The target was an auto-transporter adhesin head GIN domain-containing protein from Bacteroidota, and the sequence used may be just one domain of it. The site combined a largely hydrophobic helical face, neighbouring strands and several acidic loop residues. The binder was a 118-residue nanobody, numbered sequentially rather than by an antibody scheme.

Target sequence: MANVDHPNKQGVFEVVSSFAIKRRGEFYFLGQIKEGKLEVDWYLNITLNSSLALTIKVDTIEDIEITGEKSSYKLIISKEDPEMLDLLLGMSIENEYVDVTINGED

Starting nanobody: QVQLVEYGGGSVQAGGYLRLSCVASGSTRSILFMGWYRQAPGKERELVASINVLLVAKYADSVKGRFTISRDNAKNTVYLQMNSLKPEDTAVYYCAAKAYTPRRRTYWGQGTQVTVSS

Here is the predicted structure of the unmutated complex.
Amino acid sequence: MANVDHPNKQGVFEVVSSFAIKRRGEFYFLGQIKEGKLEVDWYLNITLNSSLALTIKVDTIEDIEITGEKSSYKLIISKEDPEMLDLLLGMSIENEYVDVTINGED
Amino acid sequence: QVQLVEYGGGSVQAGGYLRLSCVASGSTRSILFMGWYRQAPGKERELVASINVLLVAKYADSVKGRFTISRDNAKNTVYLQMNSLKPEDTAVYYCAAKAYTPRRRTYWGQGTQVTVSS
């Protein structure tokens, strides 16, 4: 079945793992760009199920070299309040493909 | 837009119970948190309980052990079971829903009166 494309979809990011640093108010997505591109102030669109979705603003992008790995990774950083950090940690987002968009929806 | 409709307020004697419900309608896909706040005359609105889409709840200290929040994600409905009610629980209770769009909006119901007489 064809997926619903987000308006202004610019790419696909594979989230390999995710974590938070609560004292900094930050959530982190470690992964790679699989299609297109990703820029600061754009959005990651994470689908939780058919009825629920969330949109995460990209505040910072860091290039990361992982010891023992040949390929480089991107670390995507989002500023979030504590209750959102707890929710994102509870989702245990890993090994997921997410759409990248210029505008957040709604 | 999101509209919230509360049900279940009323008057009860101390030691009694009430069950509130709140149904969200409209653009609900991004509502990741729902909850109940209350406001007594002359006081500021305070959080009573909140619950996220993973059904993890938080409570104000004053209601822990007496109130239970629950949520039906499929129905976009949040409930508050209020047991062992005290006169201090008398307030207007408001349903709230937080949308996690870029604007991070909070939507509010019109409120429902809960009155606990001694």

All structures and binding effects here were computed, not measured. Each round tested one mutation on the baseline, meaning the best design up to that point.

## Round 1: L32K

With L32K present, predicted binding appeared diminished, so the baseline stayed. In CDR1, the leucine had rested against target L54, M84 and L87. Lysine reached the backbone of target A53 with a hydrogen bond but gave up M84, and binder R29 lost its own backbone bond to A53. A charged side chain probably suited this greasy patch poorly.

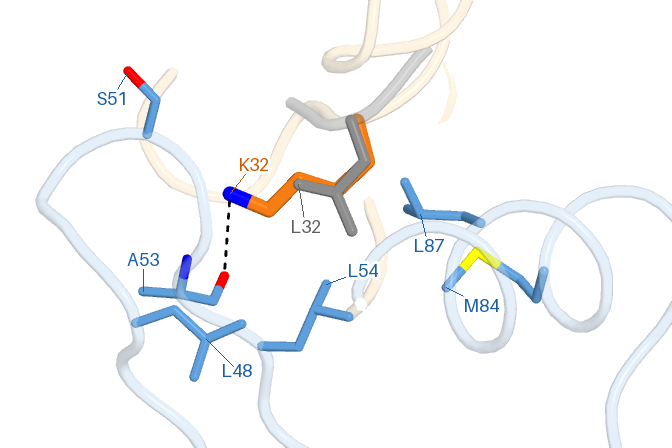
L32K near target A53, L54, M84 and L87, with the old side chain gray, the new one orange and target residues blue. Here and below, any dashes link polar atoms that lie close in one sampled model; a bond that most other predictions lack is treated as absent in the text.

## Round 2: F33V

Compared with the baseline, the binder carrying F33V showed a loss of predicted affinity and was dropped. This CDR1 ring had lain across E83, M84 and L87 on the target helix. Valine made no lasting contact, most likely because it was too short to reach.

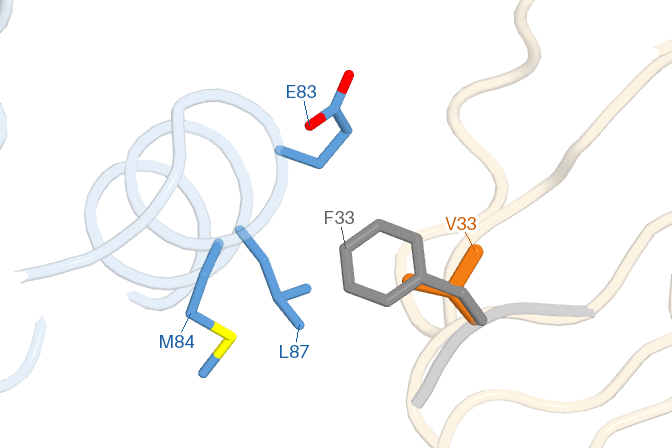
F33V beside target E83, M84 and L87.

## Round 3: L54Y

Given L54Y, the nanobody was predicted to bind less strongly, and leucine was retained. That CDR2 leucine had covered target L87, G90 and M91. Tyrosine held L87 and M91 but missed G90, while binder V53 came off L87. Glycine leaves a shallow spot on a helix, which a branched side chain may have fitted better than a flat ring.

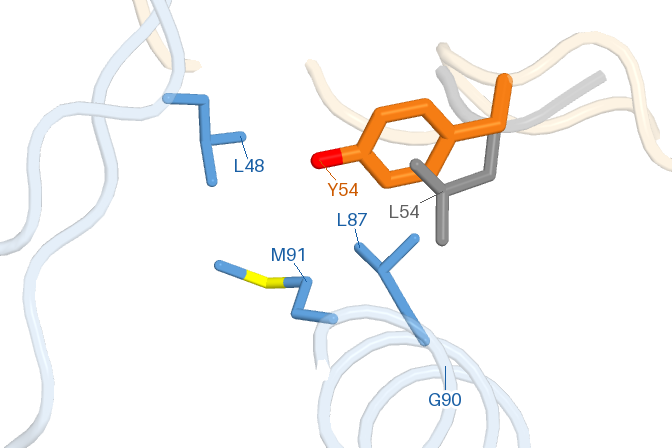
L54Y with target L87, G90 and M91.

## Round 4: Y100F

Modelled binding appeared weaker in the presence of Y100F, which was not kept. Both rings sat against target M84 from this CDR3 position. Elsewhere, binder L32 picked up target L52 and binder L54 lost target M91. The missing hydroxyl had shown no hydrogen bond to the target, so the contacts did not clearly explain the result.

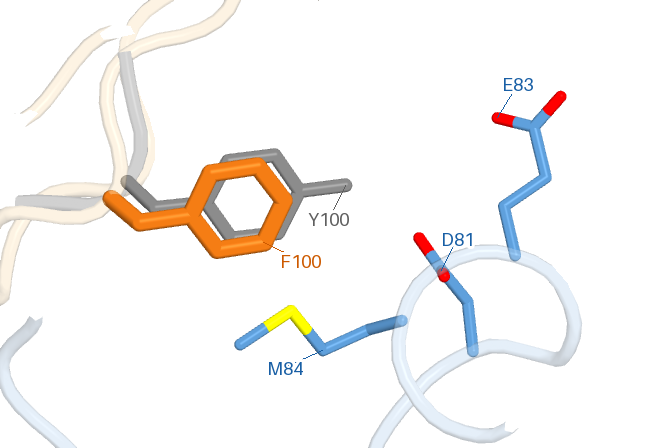
Y100F near target D81, E83 and M84.

## Round 5: N52M

Relative to the baseline, N52M brought a large loss of predicted affinity and was discarded. The CDR2 asparagine had touched target L87, but with methionine the complex could not be modelled reliably. The longer side chain may have crowded the interface, though there were no trustworthy contacts to confirm that.

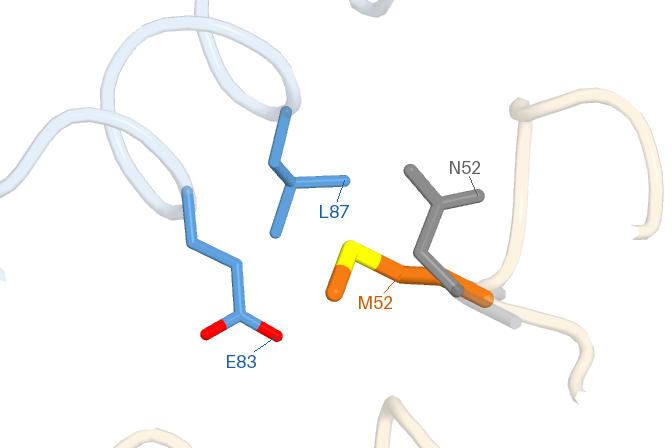
N52M beside target E83 and L87.

## Round 6: T28P

With T28P, the nanobody was expected to bind about as strongly as before, and the baseline stood. The CDR1 threonine had only grazed target L52, and proline had no consistent partner. Binder S30 gained hydrogen bonds to the target backbone at S51 and A53, while binder R29 lost its bond to A53. Such trades may have roughly cancelled.

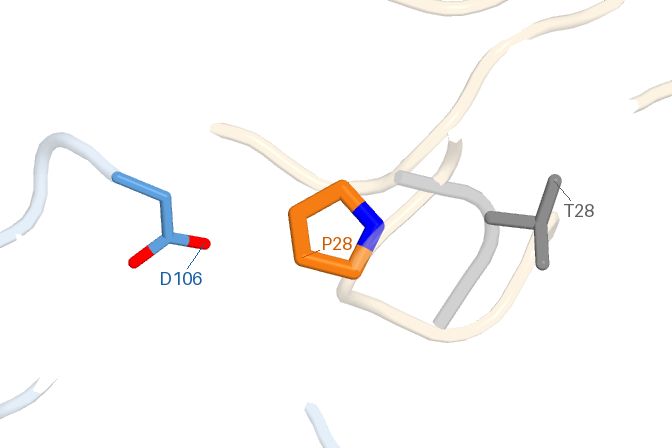
T28P and target D106, with the old binder overlaid on the new pose.

## Round 7: P102R

In the presence of P102R, predicted binding appeared enhanced, and this became the baseline. The CDR3 proline had leaned on target Y43 and G104. Arginine kept Y43, formed a salt bridge with target D106 and hydrogen-bonded to the backbone of N103, while its main chain paired with that of E105. Binder Y100 and R104 also gained bonds to the backbone of target T55.

A positive charge plausibly suited the target's acidic tail, and replacing proline freed a backbone NH for hydrogen bonding.

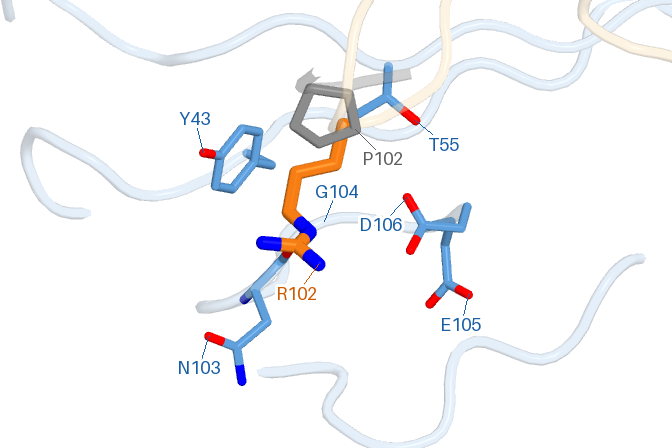
P102R among target Y43, T55, N103, E105 and D106.

## Round 8: L54H

Against the new baseline, the L54H binder showed a steep drop in predicted affinity and was set aside. Of the leucine's three partners on the target, L87, G90 and M91, histidine kept only L87. Binder R102 also lost its bond to target N103. A polar ring was probably a poor cover for this nonpolar stretch of helix.

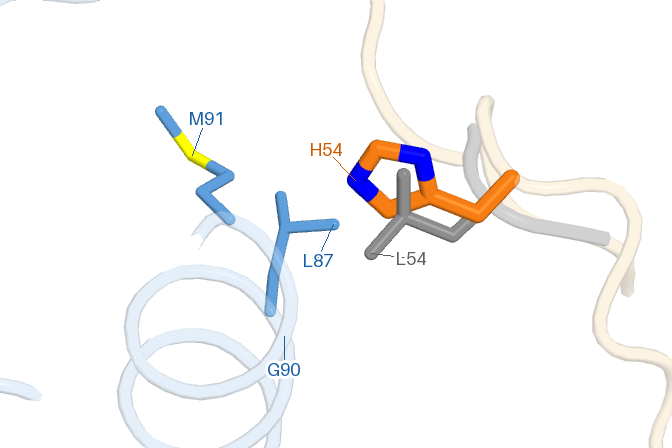
L54H with target L87, G90 and M91.

## Round 9: L54F

Mutated by L54F, the nanobody was predicted to bind less tightly, so leucine stayed. Like tyrosine, phenylalanine touched target L87 and M91 but not G90. A few contacts appeared elsewhere, while the bond from binder R102 to target N103 disappeared. Since this ring was entirely nonpolar, shape seemed to matter as well as hydrophobicity.

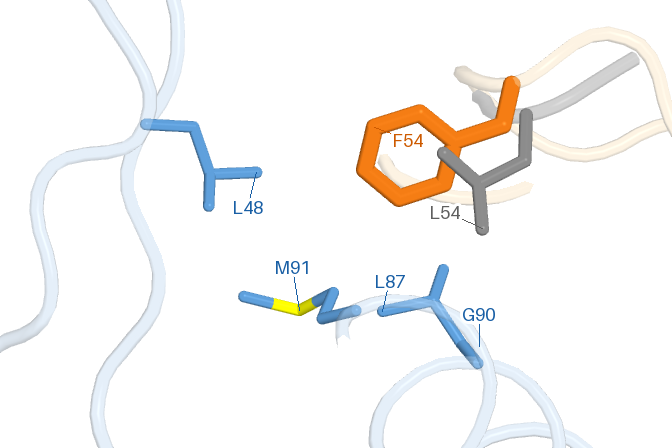
L54F against target L87, G90 and M91.

## Round 10: T101F

With T101F in the binder, computed binding appeared stronger, and the mutation was carried forward. The CDR3 threonine had sat against target D106, whereas phenylalanine settled onto target A53 and L54. Binder R102 left Y43 but gained a main-chain hydrogen bond to target T55. Burying the ring on a nonpolar strand apparently outweighed the losses, which included the salt bridge from binder K98 to target E83.

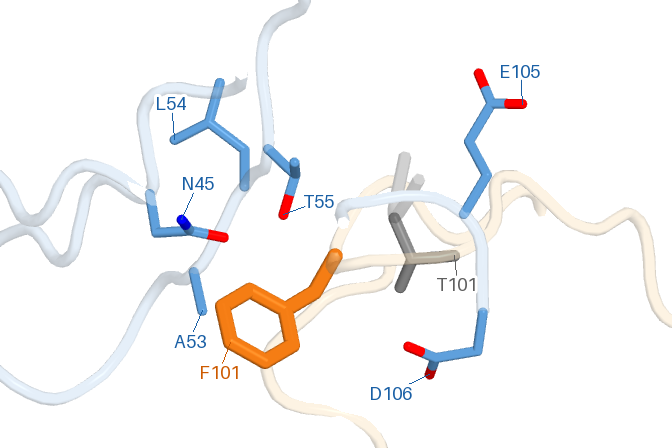
T101F near target A53, L54, T55 and D106.

## Round 11: R103G

Compared with the baseline, the R103G binder gained predicted affinity and replaced it. Arginine and glycine made the same backbone hydrogen bond from CDR3 to target G104, so the side chain had offered no evident contact. Next door, binder R102 added hydrogen bonds to target N45 and T101 and nestled against D106. Glycine's flexibility may have let the loop seat that neighbour better.

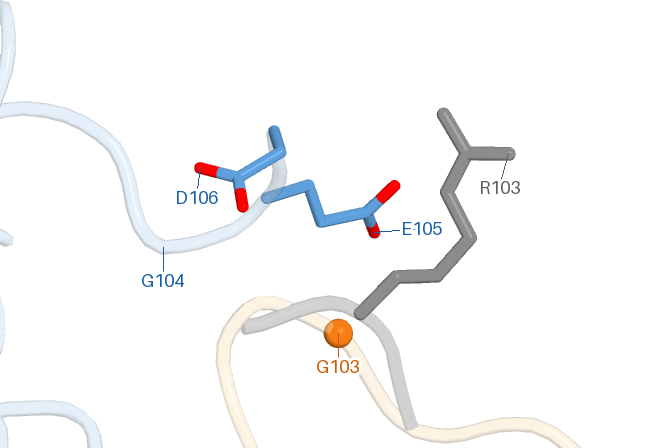
R103G beside target G104, E105 and D106.

## Round 12: R104L

Once given R104L, the nanobody was predicted to bind far less strongly, and the baseline held. This CDR3 arginine had formed a salt bridge with target E80, while leucine merely touched E83. Binder Y100 picked up E80, but binder K58 lost a salt bridge to E83 and binder L32 left target M91. Removing the charge beside this acidic patch was the likely cause.

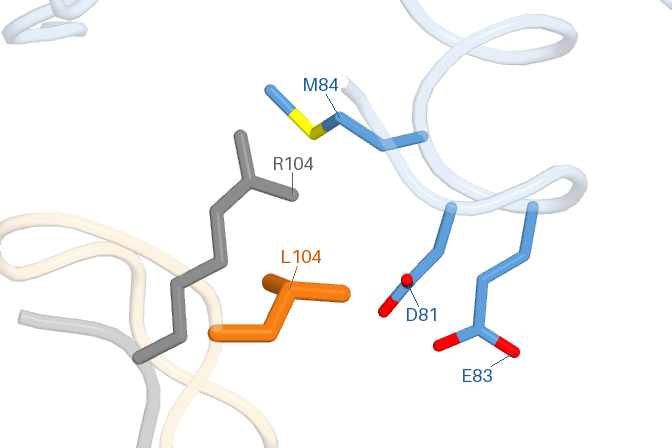
R104L near target D81, E83 and M84, with the old binder overlaid on the new pose.

## Round 13: S30M

Predicted binding appeared greatly diminished in the presence of S30M, which was dropped. The CDR1 serine had only brushed target A53. Methionine pressed against it, but the binder shifted, breaking the links from its R29, L32 and K58 to target S50, M91 and E83, respectively. There was probably too little room for a long side chain.

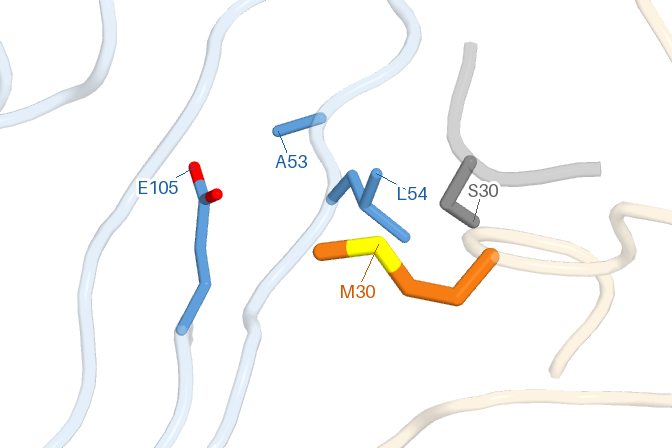
S30M with target A53, L54 and E105.

## Round 14: R104Y

Next to the baseline, the binder with R104Y showed much lower predicted affinity and was not adopted. Tyrosine traded the salt bridge with target E80 for contact with M84, and the pose moved. Binder Y100 lost its backbone pairing with target T55, and binder F101 left target A53. The charge pair may have helped hold CDR3 in place.

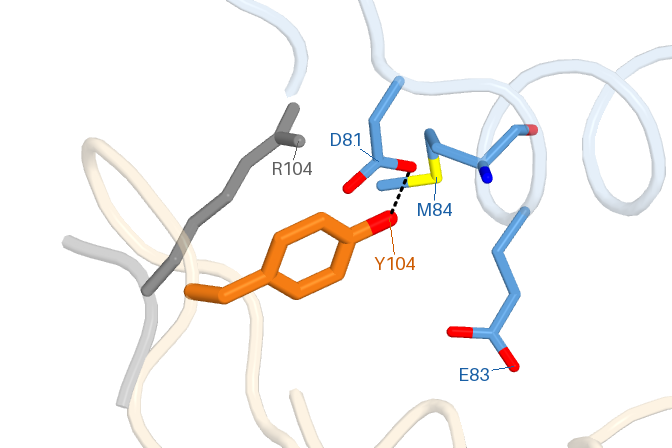
R104Y near target D81, E83 and M84, with the old binder overlaid on the new pose.

## Round 15: K58Y

Carrying K58Y, the nanobody was expected to bind about equally well, leaving the baseline unchanged. The CDR2 lysine had lain against target E83 and formed a salt bridge with it, whereas tyrosine found no stable contact. That charge pair evidently added little, perhaps because it was exposed to water.

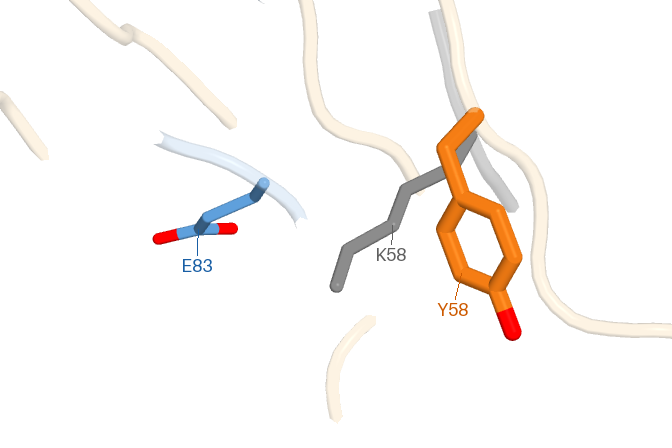
K58Y beside target E83.

## Round 16: L32K

With L32K on the current baseline, predicted binding appeared sharply reduced, and leucine was kept. It had been touching target L54, L87 and M91, but the lysine variant yielded no dependable bound structure. As in round 1, the cost of putting a charge among hydrophobic residues was a reasonable explanation.

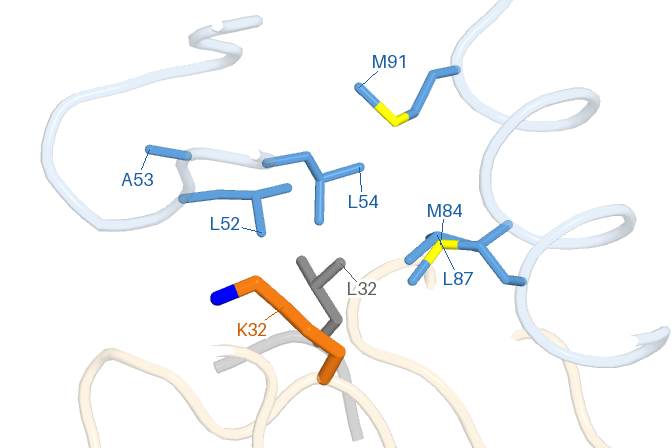
L32K among target L54, M84, L87 and M91.

## Round 17: L54F

In comparison with the current baseline, L54F lowered predicted affinity and was not kept. This time phenylalanine retained target L87, G90 and M91 and added L52. However, binder L32 lost target M91, and binder R29 lost its bond to the backbone of target S50. Reaching G90 was therefore not enough, and the ring may have fitted at other residues' expense.

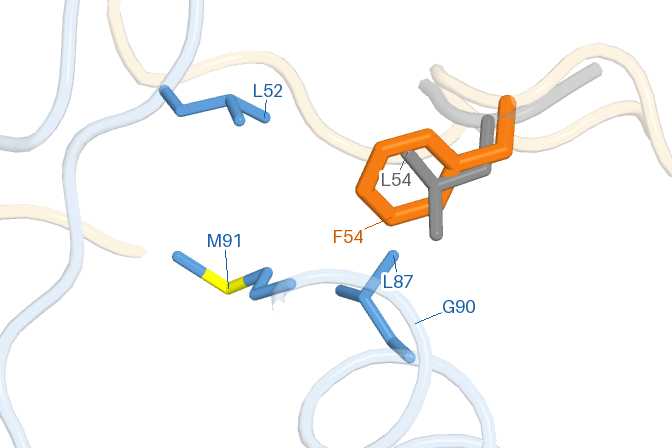
L54F with target L52, L87, G90 and M91.

## Round 18: V53I

After V53I, the nanobody was predicted to bind roughly as strongly, so the baseline remained. The CDR2 valine had touched target L52, and isoleucine extended that to S51. Binder R29 lost its hydrogen bond to target S50, possibly offsetting the extra packing.

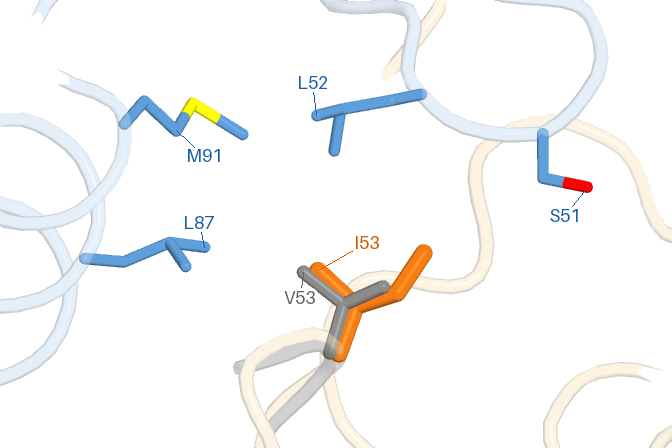
V53I near target S51, L52 and L87.

## Round 19: R104F

In the presence of R104F, modelled binding appeared much weaker, and arginine was retained. Phenylalanine lay on target M84 instead of pairing with E80. As with tyrosine, binder Y100 lost its backbone bond to target T55 and binder F101 left target A53. All three uncharged replacements fared badly, pointing to the positive charge as the important feature.

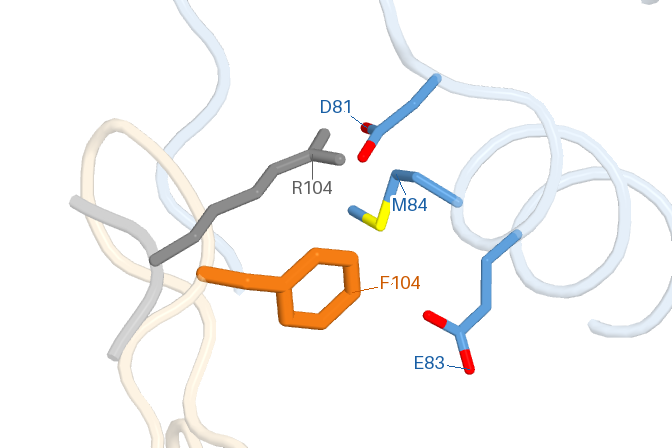
R104F near target D81, E83 and M84, with the old binder overlaid on the new pose.

## What the target wanted

The best design came from round 11 and carried T101F/P102R/R103G, all in CDR3. It was predicted to bind far better than the starting nanobody, with a confidently modelled interface.

Final nanobody: QVQLVEYGGGSVQAGGYLRLSCVASGSTRSILFMGWYRQAPGKERELVASINVLLVAKYADSVKGRFTISRDNAKNTVYLQMNSLKPEDTAVYYCAAKAYFRGRRTYWGQGTQVTVSS

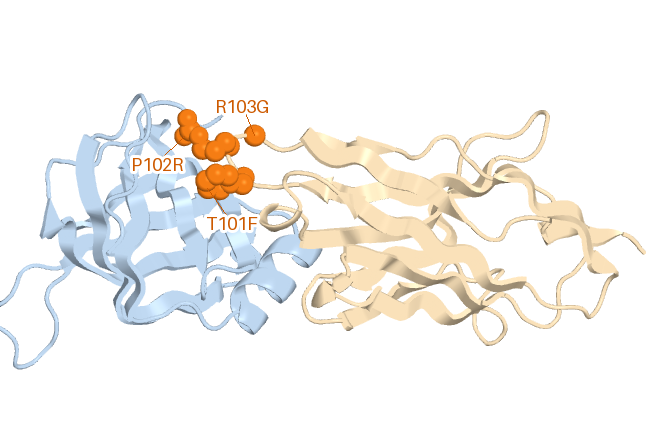
The final complex, with the target pale blue, the binder pale orange and side chains that differ from the start as orange spheres.

The predictions favored hydrophobic cover for the target's helical face at M84, L87, G90 and M91, supplied by leucines at binder positions 32 and 54 and phenylalanine at 33. In CDR3, they favored tyrosine at 100, pairing its backbone with target T55, and phenylalanine at 101, against target A53 and L54. They also favored arginines at binder 102 and 104, facing target D106 and E80, with a glycine between them.

The substitutions tried at binder positions 28, 53 and 58 made little predicted difference. The changes to avoid, by these predictions, were a charge at binder 32, a small residue at 33, rings at 54, long side chains at 30 or 52, removal of the hydroxyl at 100 and loss of the positive charge at 104.